# Designing a Minibinder for a Spiroplasma Single-Stranded DNA-Binding Protein

The target is a single-stranded DNA-binding protein from Spiroplasma, possibly just one domain of it. Its site combines an N-terminal strand, nearby loops and a helical C-terminal region rich in aromatic residues.

Target sequence: MNLFIGIGYITNISELKKSQANTYYVSATLWTNNIGIEKEQKDLMVMFQAFDELGLELDKTRNTINPGDRYIVLGFAKIDVKFKGITVQRIIKVNNESDIDSFFKTEFWKML

Starting binder, 72 residues: HNLTAKEVREGGYVSYLVRNGKQLVAIVHHLEKDGKKGNPALLVDYDPSLLSIETKKELSEIAKDIFKKYLN

Predicted structure:
């Protein structure tokens, strides 16, 4: 199991796309210190894809995501020829420390 | 306690190596350079069938404490 949890800022939200399997998705970038592989700025950016209802929600609400808004991205690491990043399971806005508590009590626990 | 978390500092990174005995089950990383701290990230790579419910809860608490410590 290659579970990823990162906190940071969401940028570069793509247009809504449709896969050949007729599933909707959106790609975006999470600015975070990723899993610490490299020191440079490219280590601060993790690409993710949000499919189906989550992708539709991200597309619908993109205008509510401000540059300084902090999010937790929970998902699975995916590595193939065309994509290296996170297939997202949850995107949670973080306004305060209690949102971190709630996430680890509910969302992270569900993935374990 | 079933898990240990060892702090390792190298090359401007702070890593928390979380182990169940000898098995590395998670790494929490963040960049820390020139007084600046980056937001943390966690990678979990283990067979969940090998961890008890109590140990999984312990992992969640360790990760939570680290994430709260470095939220900026």
């Amino acid at each position: 199991m290659n579970l990823f949890i990162g906190i940071g800022y969401i940028t570069n939200i793509s247009e809504l796309k449709k896969s050949q399997a007729n599933t909707y998705y959106v790609s975006a970038t999470l600015w975070t210190n990723n899993i610490g592989i490299e020191k440079e700025q490219k280590d601060l950016m993790v690409m993710f894809q949000a499919f189906d209802e989550l992708g539709l929600e991200l597309d619908k609400t993109r205008n509510t995501i401000n540059p300084g808004d902090r999010y937790i991205v929970l998902g699975f690491a995916k590595i193939d020829v065309k994509f290296k990043g996170i297939t997202v399971q949850r995107i949670i806005k973080v306004n305060n420390e209690s949102d971190i508590d709630s996430f680890f009590k509910t969302e992270f626990w569900k993935m374990l | 306690h079933n898990l240990t978390a060892k702090e390792v500092r190298e090359g401007g990174y702070v890593s928390y190596l979380v182990r169940n005995g000898k098995q590395l089950v998670a790494i929490v990383h963040h960049l820390e350079k020139d007084g600046k701290k980056g937001n943390p990230a966690l990678l979990v790579d283990y067979d969940p069938s090998l961890l008890s419910i109590e140990t999984k809860k312990e992992l969640s608490e360790i990760a939570k404490d680290i994430f709260k410590k470095y939220l900026n």

The binder's fourth strand pairs with target L3 and I5, while its helix lies against target F104, F108 and W109. All structures and effects on binding here are computed predictions, not measurements. Each design is built from and compared with the incumbent, the best design so far.

## 1. L42E and L59W

Q: What happens with L42E in the binder's pairing strand and L59W in its helix?

A: The calculation strongly disfavors the pair. Both leucines touch target F108, and L42 also meets target I5. The new design has no reliable placement. A buried charge or an oversized ring could be responsible, but neither substitution is tested alone.

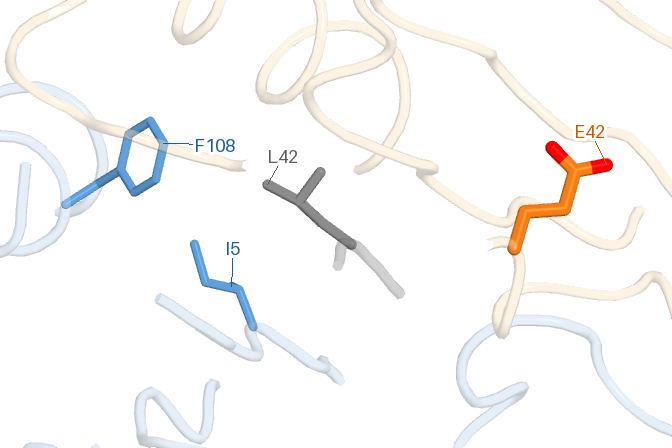
L42E overlaid on the earlier pose, with the old side chain gray, the new one orange, and target I5 and F108 blue. The close-ups each come from a single predicted structure, whose polar contacts are dashed; the text follows the consensus of the predictions, so the two can differ.

## 2. P40L and K57R

Q: How does a design with loop substitution P40L and helix substitution K57R fare?

A: It comes out about level with the incumbent. Binder P40 rests on target I7, whereas leucine only grazes target I5, G6 and T32. The binder shifts, and its N39 loses a backbone hydrogen bond to target N33. Arginine keeps lysine's contact with target W109.

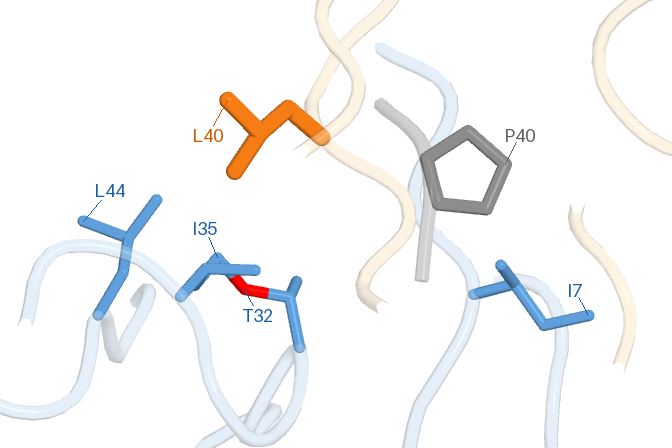
P40L beside target I7, T32, I35 and L44.

## 3. P48R

Q: What does P48R do in the loop after the pairing strand?

A: The calculation is indifferent. Proline has no consistent partner, while arginine hydrogen-bonds to the backbone of target M111. That bond may barely repay the cost of ordering a flexible side chain.

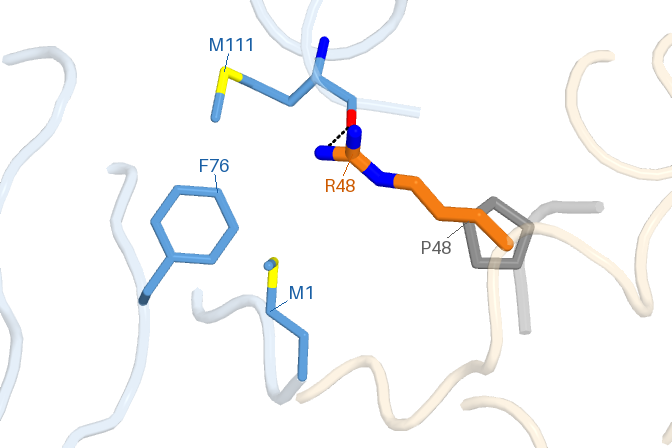
P48R with target M1, F76 and M111.

## 4. K57R

Q: What is the effect of helix substitution K57R alone?

A: It is neither favored nor disfavored. Both long, cationic side chains lie against target W109, apparently interchangeably. Binder Y46 gains a backbone hydrogen bond with target M1, without evident benefit.

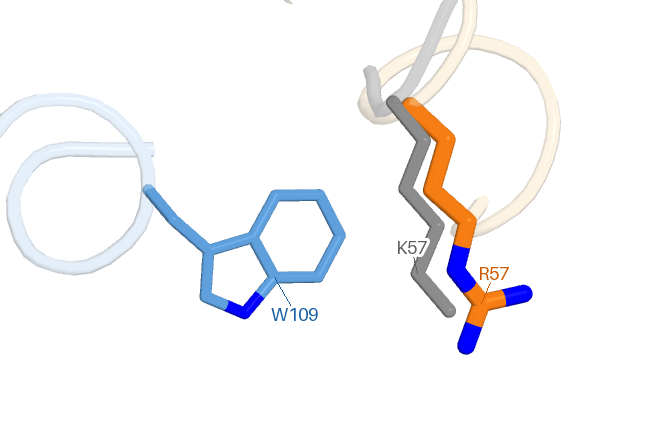
K57R next to target W109.

## 5. V44Y

Q: How is V44Y received in the pairing strand?

A: It is disfavored. Tyrosine keeps valine's backbone bond to target L3 and contact with target F108, and adds packing against that L3. However, binder L42 loses its side-chain contacts with target I5 and F108, suggesting that the ring crowds its neighbor.

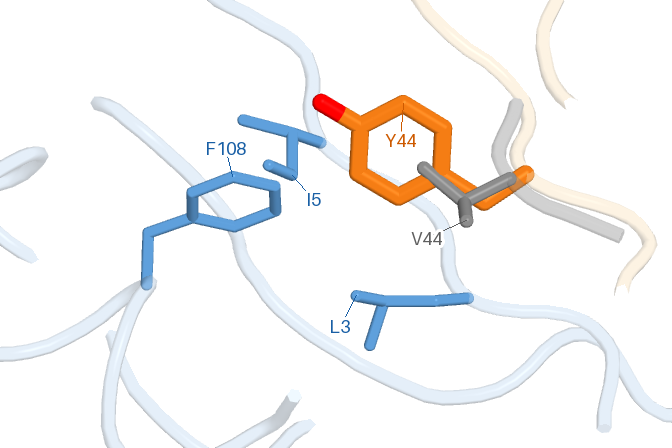
V44Y among target L3, I5 and F108.

## 6. N72W

Q: What follows from N72W at the binder's C-terminus?

A: The prediction hardly moves. A backbone hydrogen bond to target R70 gives way to packing against target R70, V94 and N96, while binder L71 leaves that V94. The gains and losses plausibly cancel.

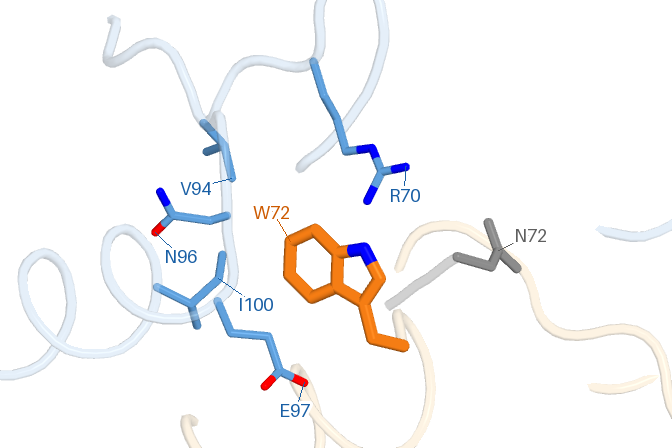
N72W near target R70, V94 and N96, with the old binder overlaid on the new pose.

## 7. F67R

Q: How does the design respond to F67R in the helix?

A: It is heavily disfavored by the calculation. Phenylalanine sits among target I5, I7 and F104, bridging strand and helix. With arginine, no dependable complex emerges, probably because this hydrophobic pocket cannot satisfy a charge.

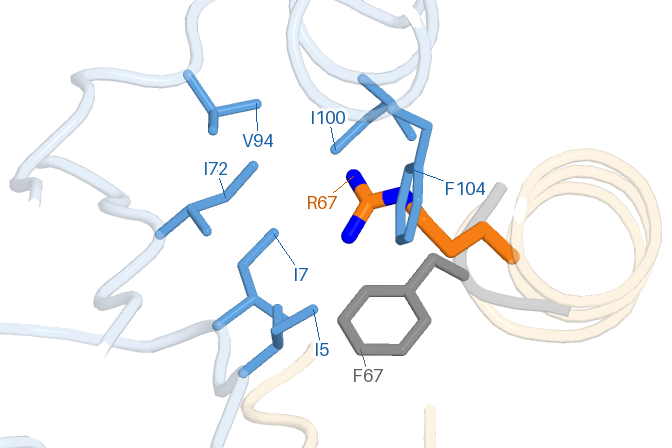
F67R overlaid on the earlier pose, amid target I5, I7, I72, I100 and F104.

## 8. Y46F

Q: What comes of Y46F, which removes a hydroxyl from the pairing strand?

A: The calculation favors it, and this design becomes the incumbent. Tyrosine leans on target L112, while phenylalanine pairs its backbone with target M1; binder Y13 also reaches target L44. The same backbone bond appears without benefit in design 4, so the explanation may instead be that a less polar ring suits these nonpolar surroundings.

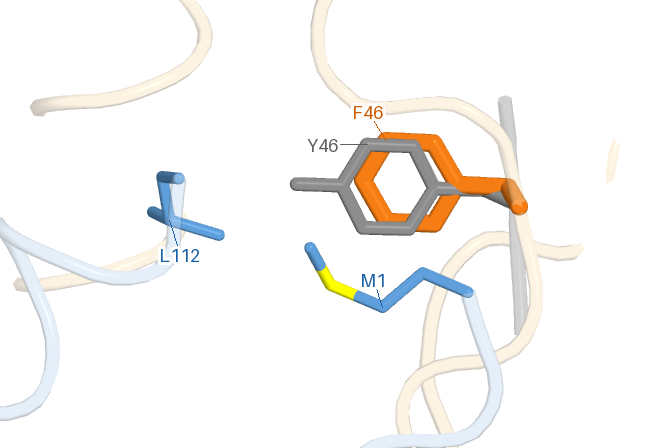
Y46F with target M1 and L112.

## 9. K37A

Q: With Y46F carried forward, what does loop substitution K37A do?

A: It makes no appreciable difference. Lysine only brushes target N34 and I35, and alanine still brushes the latter, so there seems little to lose. Binder N39 gains a hydrogen bond to target N34, while binder Y13 leaves target L44.

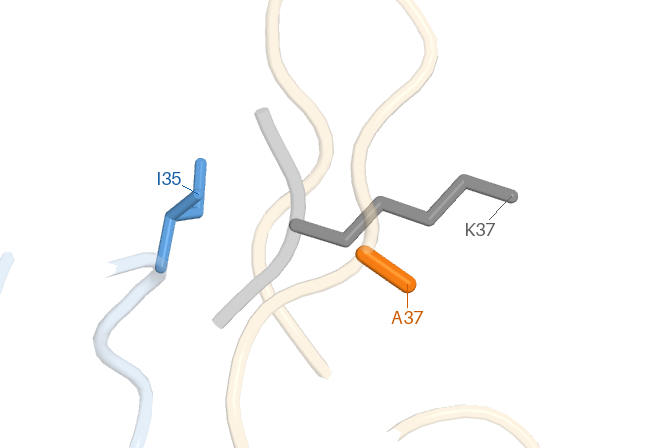
K37A near target I35.

## 10. V44N

Q: Where does strand substitution V44N leave the design?

A: It is strongly disfavored. Valine pairs with target L3 and touches target F108, but the asparagine design cannot be placed with confidence. A polar amide probably gives up water here without finding replacement partners.

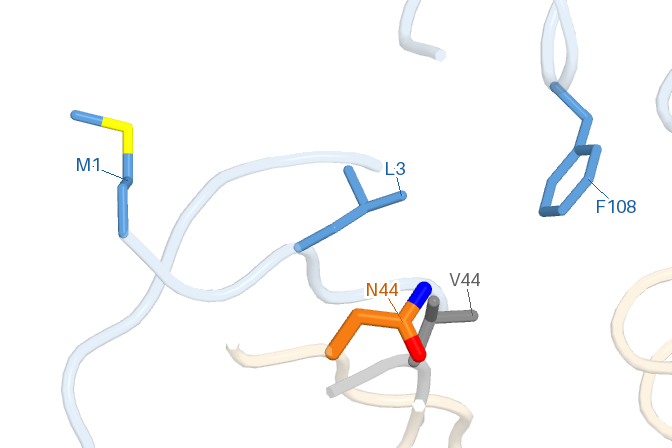
V44N alongside target M1, L3 and F108.

## 11. V44I and A63V

Q: What results from combining V44I in the strand with A63V in the helix?

A: The pair is strongly favored, and both join Y46F in the incumbent. Isoleucine keeps the backbone bond to target L3, and its side chain meets that residue instead of target F108. Binder V63 retains alanine's contact with target F104 and adds F108.

Elsewhere, binder L31, A41 and L43 gain target F4, T32 and N2, respectively, though some contacts lapse, including binder L42 with target F108. Modestly larger hydrophobic groups may fill the interface better, but neither substitution can be credited alone.

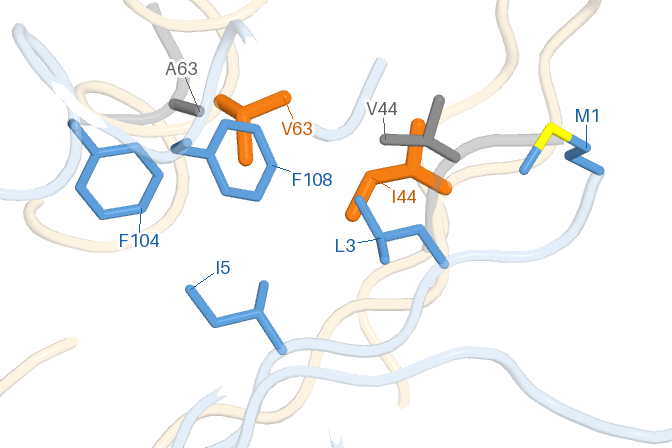
V44I and A63V with target M1, L3, I5, F104 and F108.

## 12. K33E

Q: How does reversing a loop charge with K33E play out?

A: The calculation shows no preference. Neither side chain makes lasting contact with the target, which likely explains the tie.

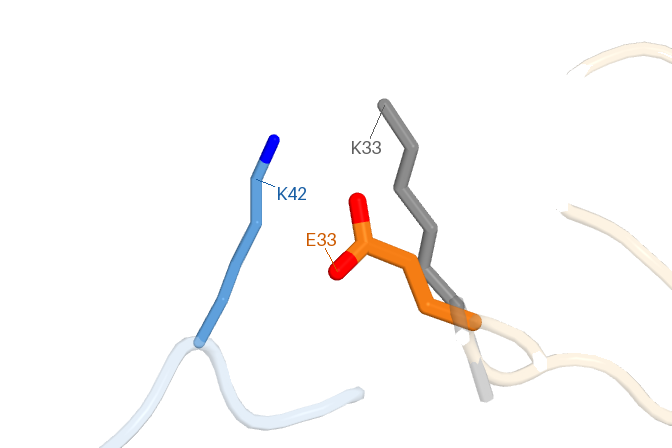
K33E shown with target K42.

## 13. P40E

Q: What happens with P40E, just before the pairing strand?

A: It is disfavored by a wide margin. The incumbent's proline packs and pairs its backbone with target I7. Glutamate lies against target F4 and T32 instead, and binder N39 loses its backbone bond to target N33. Leucine causes similar losses harmlessly in design 2, on an earlier background, so charge near hydrophobic residues is the likelier problem.

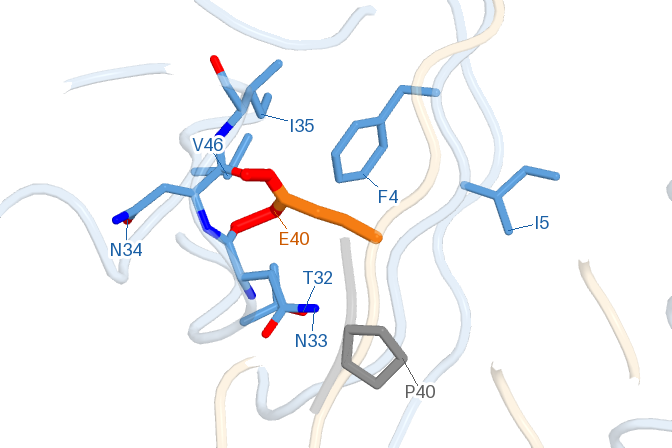
P40E among target F4, I5, T32 and N33.

## 14. E32L

Q: How does loop substitution E32L compare with the incumbent?

A: The two are roughly even. Glutamate touches target N33, whereas leucine touches target L44, apparently trading one peripheral contact for another.

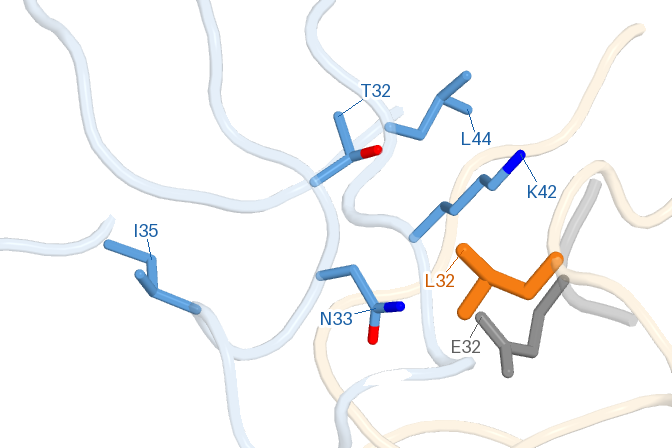
E32L near target N33, I35, K42 and L44.

## 15. F67Y

Q: What is the result of adding a hydroxyl in the helix with F67Y?

A: The calculation sharply disfavors it. Phenylalanine nestles among target I5, G6, I7, I72, I100 and F104. Tyrosine hydrogen-bonds to the backbone of target I7 but loses target I5, G6 and I72, and binder L42, K68 and L71 also shed contacts. Accommodating the hydroxyl seems to displace the ring.

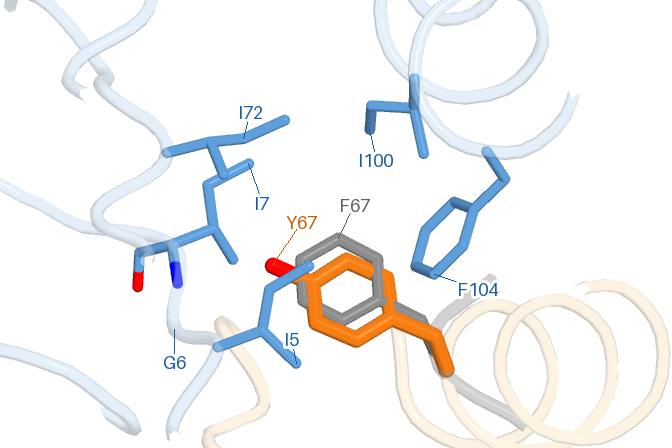
F67Y surrounded by target I5, G6, I7, I72, I100 and F104.

## 16. L31A and D45P

Q: How do L31A in a loop and D45P in the pairing strand fare together?

A: They are strongly disfavored. Alanine keeps the backbone bond to target N33 but exchanges leucine's contacts with target F4 and L44 for target N33, I35 and K42. Binder position 45 only skims target M1 and N2 either way, yet its neighbors L43 and F46 lose packing with target F4 and M1. Lost hydrophobic bulk, a strand distorted by proline, or both could be the cause.

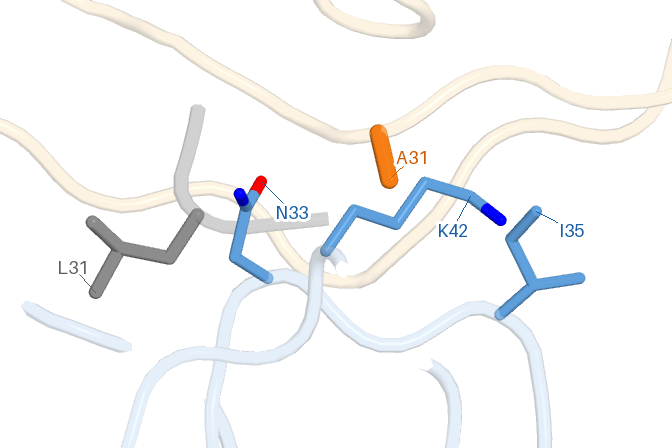
L31A near target N33, I35 and K42, with the old binder overlaid on the new pose.

## 17. K36A and P48L

Q: What do the loop substitutions K36A and P48L bring?

A: The outcome is essentially unchanged. Alanine gives up lysine's contact with target I35, while leucine, like proline, touches target M1. Binder E32 and N39 gain hydrogen bonds to target N34, perhaps offsetting losses such as the backbone bond from binder N39 to target N33.

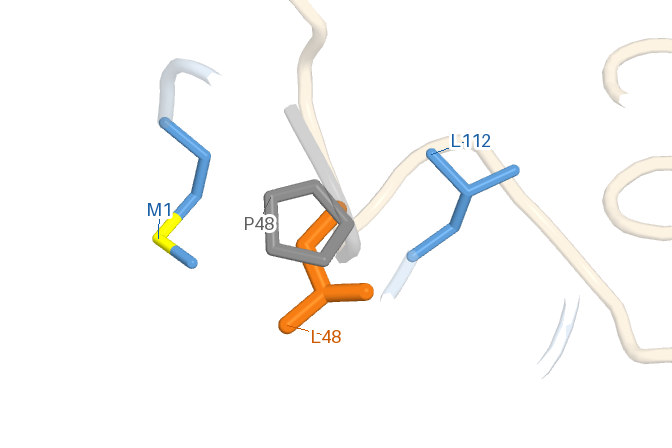
P48L beside target M1 and L112.

## What this target wants

The best design is design 11, which carries V44I, Y46F and A63V and is strongly favored over the start by the calculation.

Final sequence: HNLTAKEVREGGYVSYLVRNGKQLVAIVHHLEKDGKKGNPALLIDFDPSLLSIETKKELSEIVKDIFKKYLN

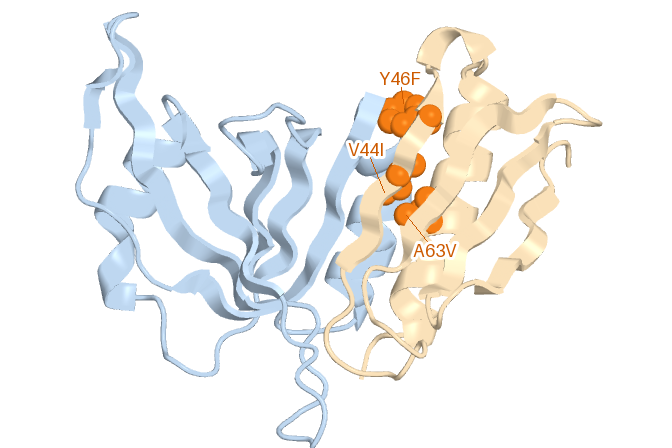
The final complex, with the target pale blue, the binder pale orange, and the V44I, Y46F and A63V side chains as orange spheres.

The predictions favor a binder strand whose L42, I44 and F46 pair with the backbone of target I5, L3 and M1 while presenting nonpolar side chains. Binder position 44 does best with a branched aliphatic residue, and position 46 prefers phenylalanine to tyrosine. On the binder's helix, they favor phenylalanine at 67, in the pocket around target I5, I7 and F104, and valine at 63, tested only together with I44.

Binder positions 32, 33, 36, 37, 48, 57 and 72 tolerate the substitutions tried, without predicted gain. The predictions argue against tyrosine or asparagine at 44, tyrosine or arginine at 67, glutamate at 40, and the pairs L42E with L59W and L31A with D45P. Overall, they favor intact strand pairing beside a snug hydrophobic core, free of added charge or excess bulk.